# Minibinder variants against AP complex subunit sigma

The target was the eukaryotic AP complex subunit sigma.

Target sequence: MIKYILLLSKQGKVRLVKWYLQVPEQVRQRTIREIGAVVPLRKSKMCNVIEHGDGKVVYRRYASLYFVAGVDADENELSILDFMQRYVESLDALYGNVCELDIVFNSALAYAALDECVIGGHISESGGHEVVSRVRSALRLEEMERDGSGQMKGLKV

Starting binder: PLPPFGQYHYSEAQMQRGERLMAEEIRRNGFDPADFDFDDPEFRREMAAMMAKPARRNPDFREVVQQ

Predicted starting complex, target first:
Amino acid sequence: MIKYILLLSKQGKVRLVKWYLQVPEQVRQRTIREIGAVVPLRKSKMCNVIEHGDGKVVYRRYASLYFVAGVDADENELSILDFMQRYVESLDALYGNVCELDIVFNSALAYAALDECVIGGHISESGGHEVVSRVRSALRLEEMERDGSGQMKGLKV
Amino acid sequence: PLPPFGQYHYSEAQMQRGERLMAEEIRRNGFDPADFDFDDPEFRREMAAMMAKPARRNPDFREVVQQ
């Protein structure tokens, strides 16, 4: 099970956070602070898996962002790294060559893509193309429901 | 090319104005500009790219939005 997903800057600052495990806010903030202090200091040749508490932290750097998943001890790290690759590919398709500032300026799109990839802490079978298609469809439906006149507010994807 | 779209050749004065606009936009989206390193060359390149991105032009979504 995936307990949480983080996107961190090179300085360990949070750009996106999603919790799938229900824990007190104090535990959430402590976990984020500890991971933010460790992951950005890892050298490029180091293993992408860190033992942390009673579980594991799987991370991968993509451009200027660290993609981080806190997972149960029995979770398959290769499945997590494969999911991260598909999530990044989906973000690239949605944002057009995604970077840190894209996430900052439209975090809702990144959360929508994540929610198509991970359901209740479990990796979805969706491919990157299916993720993109579902996100785009969901955004169109929201705009139609909000704007009954048929006016499109423009997709920011 | 003269237009800035798809090009990242900005003067230092343009970059300084871009930094103020980026800081304002960062705050508007609920982040603290102090959590960003505006002197980092990688970040400055991304900032310049963001200023030029066609994503701020809705008609460029031909592949995303059907006509």
């Amino acid at each position: 099970m995936i307990k949480y997903i983080l996107l961190l800057s090179k300085q360990g600052k949070v750009r996106l956070v999603k919790w799938y495990l229900q824990v007190p806010e104090q535990v959430r903030q402590r976990t984020i602070r500890e991971i933010g202090a460790v992951v950005p200091l890892r050298k490029s040749k180091m293993c992408n898996v860190i033992e942390h508490g009673d579980g594991k932290v799987v991370y991968r750097r993509y451009a200027s962002l660290y993609f981080v998943a806190g997972v149960d001890a029995d979770e398959n790290e290769l499945s997590i790294l494969d999911f991260m690759q598909r999530y990044v590919e989906s973000l690239d398709a949605l944002y057009g060559n995604v970077c840190e500032l894209d996430i900052v300026f439209n975090s809702a799109l990144a959360y929508a893509a994540l929610d198509e990839c991970v359901i209740g802490g479990h990796i979805s079978e969706s491919g990157g193309h299916e993720v993109v298609s579902r996100v785009r469809s969901a955004l169109r439906l929201e705009e139609m429901e909000r704007d009954g006149s048929g006016q499109m507010k423009g997709l920011k994807v | 090319p003269l237009p800035p779209f798809g090009q990242y050749h900005y003067s230092e004065a343009q970059m300084q104005r871009g930094e103020r606009l980026m800081a304002e936009e960062i705050r508007r989206n609920g982040f603290d500009p102090a959590d960003f390193d505006f002197d980092d060359p990688e970040f400055r390149r991304e900032m310049a790219a963001m200023m030029a991105k066609p994503a701020r032009r809705n008609p460029d979504f031909r592949e995303v939005v059907q006509q």

All structures and binding outcomes described here were computed, and none was measured.

## The connecting loop and first helix

Changing the binder's phenylalanine 31 to valine sharply lowered predicted affinity. The loop's Phe31 had rested against target Arg15 and Val104, and valine may have been too short to fill that space. The variant could not be placed reliably on the target and was dropped.

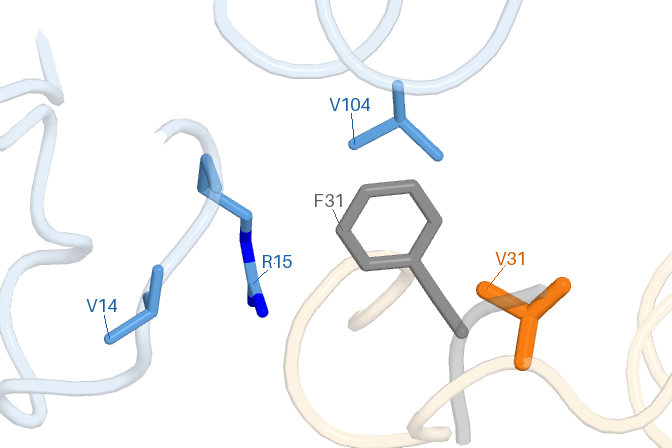
Phenylalanine 31 (gray) to valine (orange), overlaid on the earlier pose, with target Val14, Arg15 and Val104 in blue. Dashes in these pictures mark polar contacts in a single prediction; the text goes by what most predictions agree on, which may be fewer bonds.

Upon changing aspartate 35 to alanine, aspartate 37 to glutamate and phenylalanine 61 to methionine, the modelled complex formed far less readily. Asp35 had made a salt bridge with target Lys13, Asp37 had grazed target Gln11, and Phe61 had lacked a lasting contact. No dependable binding arrangement emerged, and the cause could not be assigned to one change.

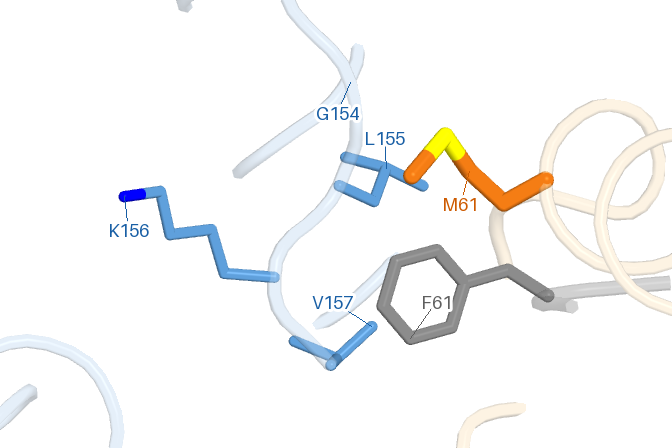
Phenylalanine 61 to methionine, overlaid on the earlier pose, with target residues Gly154 to Val157.

After methionine 22 was changed to isoleucine, predicted affinity was higher. Both side chains lay against target Leu101 and Phe105, while binder Ile26 lost its contact with Phe105. The contacts did not explain the gain, though a stiffer, branched side chain may have suited this hydrophobic patch. This variant became the best design so far.

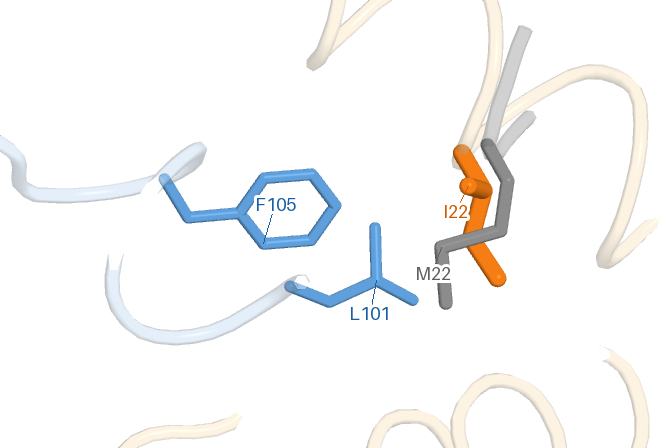
Methionine 22 to isoleucine, with target Leu101 and Phe105.

Next to that design, the aspartate 35 to alanine variant was predicted to bind worse. Alanine still touched target Lys13 and kept the backbone hydrogen bond to target Arg15, but the salt bridge to Lys13 was gone. The negative charge therefore appeared to matter, and Asp35 was retained.

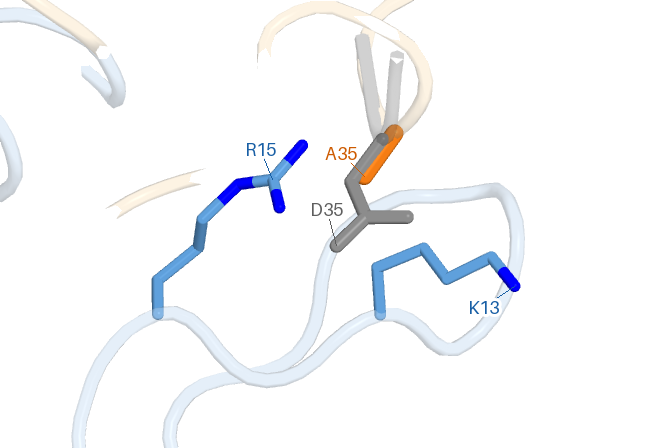
Aspartate 35 to alanine, with target Lys13 and Arg15.

## The faces of the two helices

Changing histidine 9 to arginine, methionine 50 to serine and aspartate 60 to glutamate left predicted affinity about the same. Positions 9 and 60 did not engage the target before or after. Met50, in the second helix, had reached target Leu101, Asp102 and Phe105, whereas serine met only Leu101. The changes were not kept.

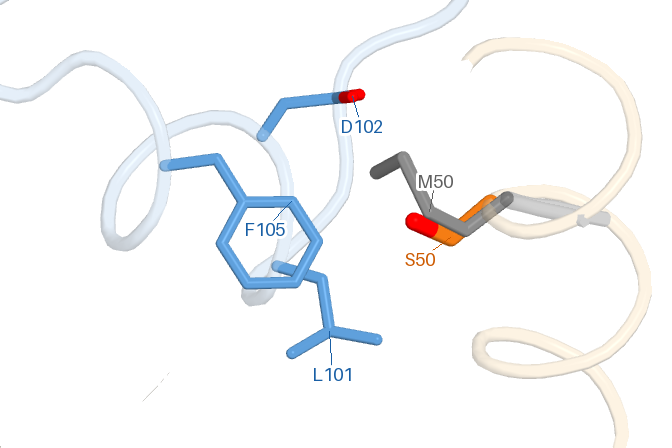
Methionine 50 to serine, with target Leu101, Asp102 and Phe105.

Upon changing methionine 50 to serine alone, the modelled complex formed about as readily. Serine only brushed target Leu101 and Phe105, suggesting that methionine's broader contact contributed little. With nothing gained, Met50 stayed.

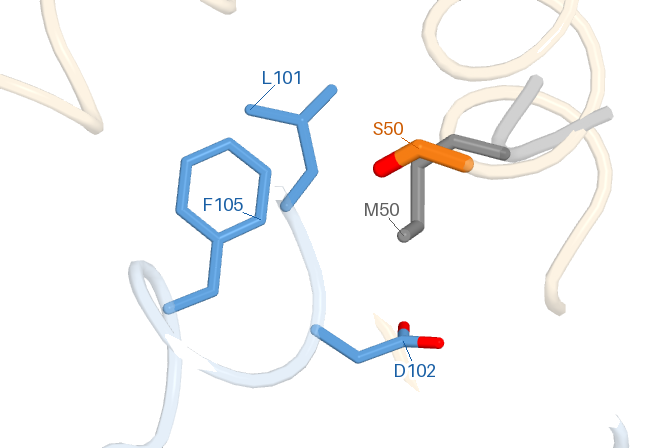
The single change of methionine 50 to serine, beside target Leu101, Asp102 and Phe105.

After glutamate 25 was changed to aspartate, glutamate 42 to leucine and lysine 53 to arginine, predicted affinity was lower. Asp25 stayed against target Phe105, and Arg53 preserved the salt bridge to target Asp102 while adding a hydrogen bond to the target's Asn97 backbone. Leu42 still touched target Ser64 but could not replace glutamate's salt bridges to target Lys10 and Arg61. That loss was a plausible cause, although it was not tested alone.

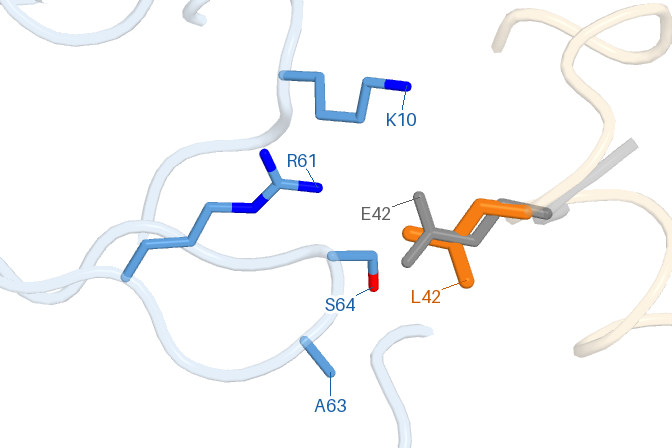
Glutamate 42 to leucine, with target Lys10, Arg61, Ala63 and Ser64.

Compared with the best design so far, a variant changing glutamate 25 to isoleucine, isoleucine 26 to valine and methionine 47 to isoleucine bound worse in the model. Position 25 remained on target Phe105, position 26 moved from target Leu101 to Phe105, and position 47 lost its light touch on Leu101. Elsewhere, binder Asn29, Glu42 and Met50 lost contact with target Val104, Arg61 and Asp102, respectively. The added branched side chains may have disturbed how the helices sat.

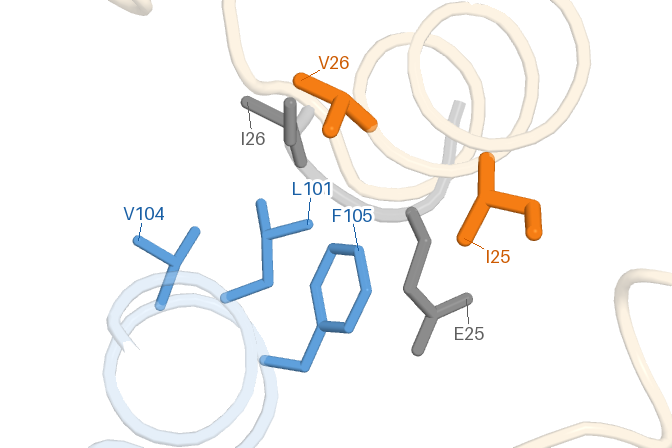
Isoleucine 26 to valine and glutamate 25 to isoleucine, with target Leu101, Val104 and Phe105.

Changing glutamate 25 to glutamine, asparagine 29 to arginine and glutamate 46 to histidine lowered predicted affinity. Gln25 and Arg29 both lay against target Phe105, and Arg29 gained a hydrogen bond to its backbone but gave up target Val104. His46 kept contact with target Cys99 and removed a like-charge pairing with target Glu100, yet lost hydrogen bonds to target Ser64 and the Glu100 backbone. The losses may have outweighed the gains, and Ile22 remained the only adopted change.

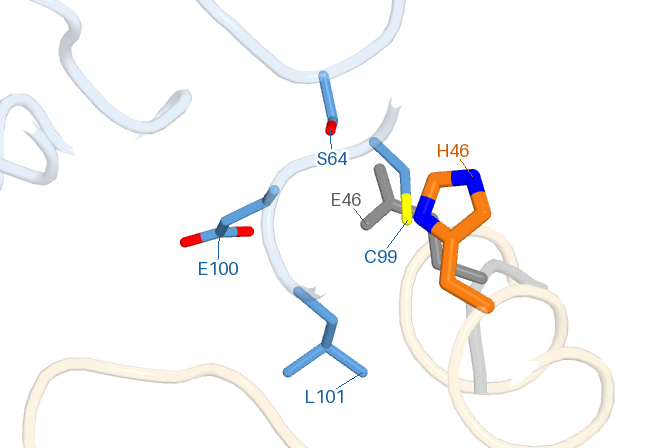
Glutamate 46 to histidine, with target Ser64, Cys99, Glu100 and Leu101.

## The second helix and N-terminal loop

Upon changing alanine 49 to leucine, the modelled complex formed about as readily. Neither side chain reached the target, although binder Phe36 picked up a contact with target Glu100. The change was set aside.

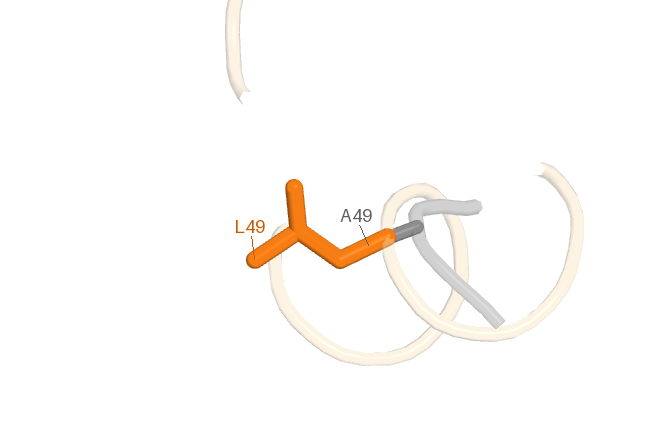
Alanine 49 to leucine, with no target residue near enough to show.

After arginine 45 was changed to glutamate, predicted affinity was essentially the same. Neither residue held a target contact, which probably explained why reversing the charge mattered so little.

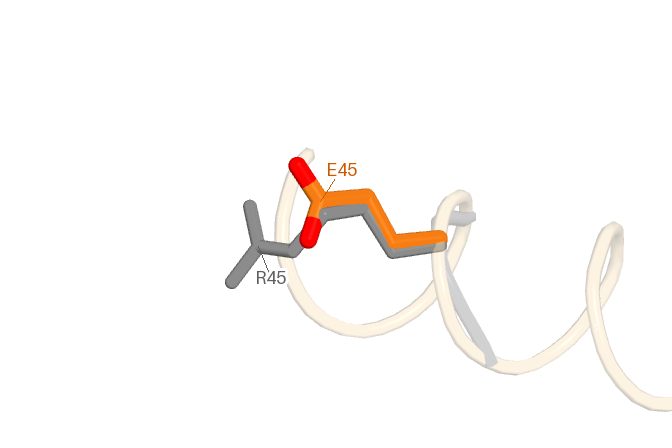
Arginine 45 to glutamate, with no target residue close by.

Relative to the best design so far, a variant changing leucine 2 to histidine, phenylalanine 43 to proline and methionine 50 to leucine was predicted to bind far worse. Leu2 had been clear of the target, while Phe43 and Met50 had both lain against target Leu101. The variant had no reliable placement. Proline was the likeliest cause, since it removed an aromatic ring and can distort a helix, but it was not isolated.

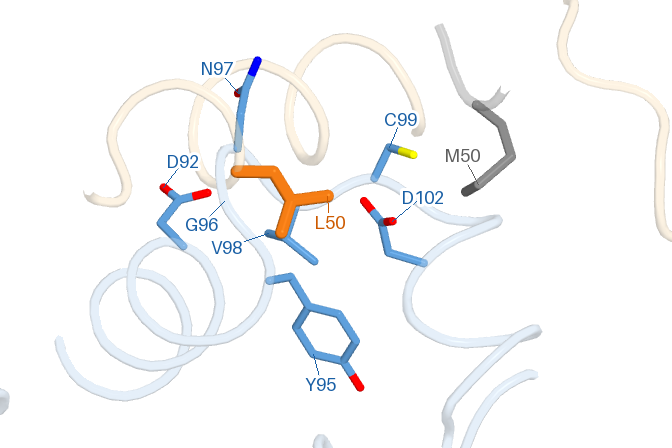
Methionine 50 to leucine, overlaid on the earlier pose, with target Asp92, Tyr95 to Cys99, and Asp102.

Changing phenylalanine 5 to proline kept predicted affinity roughly unchanged. The binder settled in a different position, but this loop residue had no lasting target contact in either form. The change was not adopted.

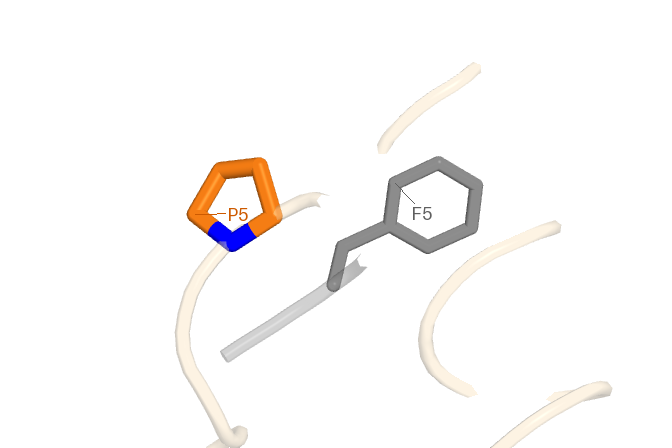
Phenylalanine 5 to proline, with the earlier binder overlaid on the new pose and no target residue nearby.

Upon changing glutamine 7 to glutamate, the modelled complex formed about as readily. Both residues stayed off the target, so the added charge apparently had no partner there.

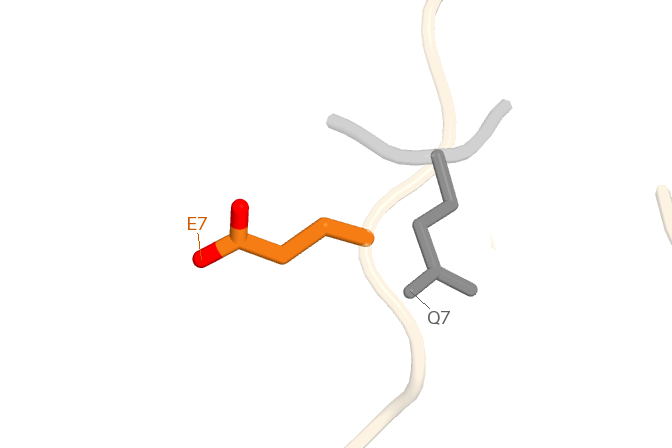
Glutamine 7 to glutamate, with the earlier binder overlaid on the new pose and no target residue in range.

After lysine 53 was changed to isoleucine, predicted affinity was about the same. The salt bridge to target Asp102 disappeared, the binder moved, and its Phe36 gained contact with target Glu100. The bridge seemed dispensable, or the rearrangement compensated for it. Lys53 was retained.

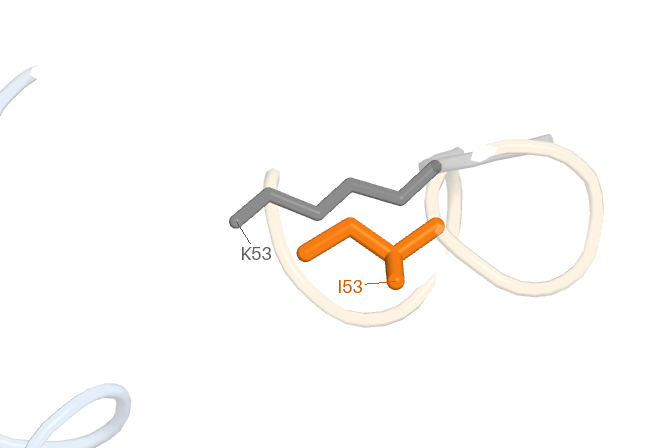
Lysine 53 to isoleucine, with the earlier binder overlaid on the new pose and no target residue close enough to draw.

## Around target Leu101, Val104 and Phe105

Next to the best design so far, a variant changing isoleucine 26 to methionine, phenylalanine 36 to leucine and phenylalanine 43 to tyrosine was predicted to bind far worse. Ile26 and Phe43 had contacted target Leu101, and Phe36 had rested on target Arg15 and Val104. No trustworthy complex was obtained. Reshaping these hydrophobic side chains together may have spoiled the fit, but their separate effects were unknown.

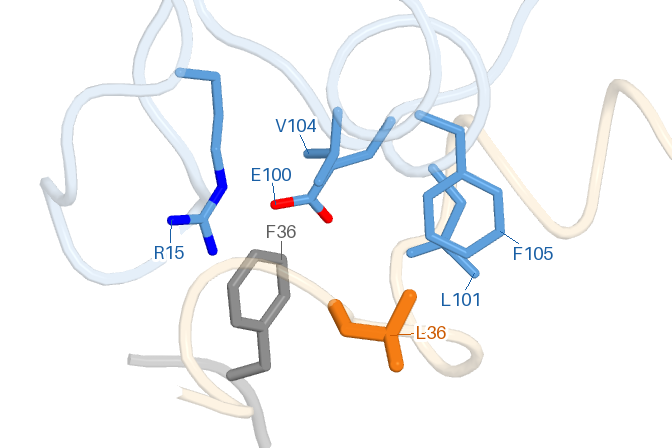
Phenylalanine 36 to leucine, overlaid on the earlier pose, with target Arg15, Glu100, Leu101, Val104 and Phe105.

Changing phenylalanine 5 to proline, alanine 49 to leucine and proline 54 to leucine raised predicted affinity. None of these positions had held a target contact before. Now Pro5 and Leu49 grazed target Asn97, and Leu54 lay against target Phe105. Binder Ile26 regained Phe105, Phe36 reached target Glu100, and Lys53 hydrogen-bonded to the target's Asn97 backbone. The first two changes had been neutral singly, which pointed to Leu54 adding hydrophobic cover or steadying the helix, though it was never tested alone. All three were kept.

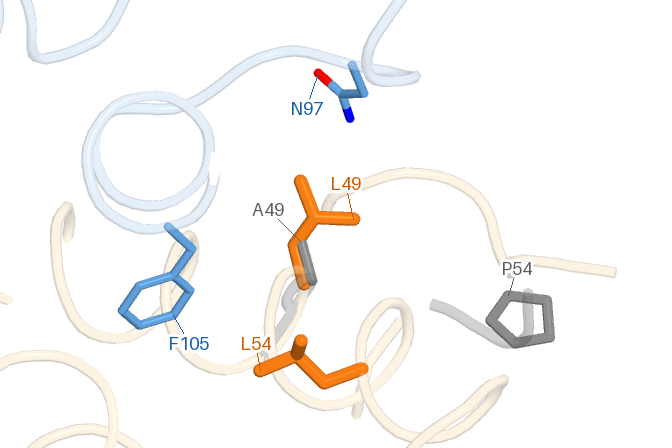
Proline 54 to leucine and alanine 49 to leucine, with target Asn97 and Phe105 and the earlier binder overlaid on the new pose.

## The complete interface

That variant, carrying Pro5, Ile22, Leu49 and Leu54, was the best overall. It was predicted to bind far better than the starting design, with a confidently modelled interface.

Final binder: PLPPPGQYHYSEAQMQRGERLIAEEIRRNGFDPADFDFDDPEFRREMALMMAKLARRNPDFREVVQQ

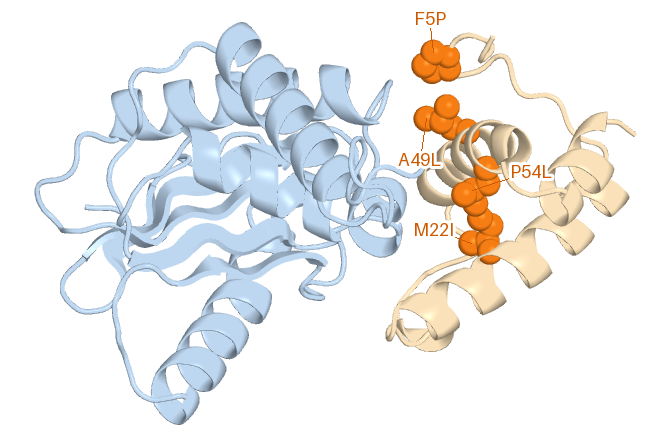
The final complex, with the target pale blue, the binder pale orange and side chains differing from the start as orange spheres.

The predictions favored hydrophobic side chains around target Leu101, Val104 and Phe105. Binder Ile22, Ile26, Phe43 and Leu54 covered this patch, while Phe31 and Phe36 spanned target Val104 and Arg15. Isoleucine was preferred over methionine at 22, and phenylalanine strongly over valine at 31.

The predictions also favored acidic residues facing the target's basic ones. The clearest case was binder Asp35 with target Lys13. Binder Glu42 paired with target Lys10 and Arg61, and Glu46 hydrogen-bonded to target Ser64, but their value was inferred only from combined changes. Binder Asp40 also paired with Lys10 and was never varied.

Binder positions 7 and 45 tolerated charge changes, and Met50 and Lys53 could be replaced despite touching the target. The predictions argued against shrinking Phe31 or neutralizing Asp35 and, less certainly, against removing the acids at 42 and 46, placing proline at 43, or reshaping several central hydrophobic residues at once.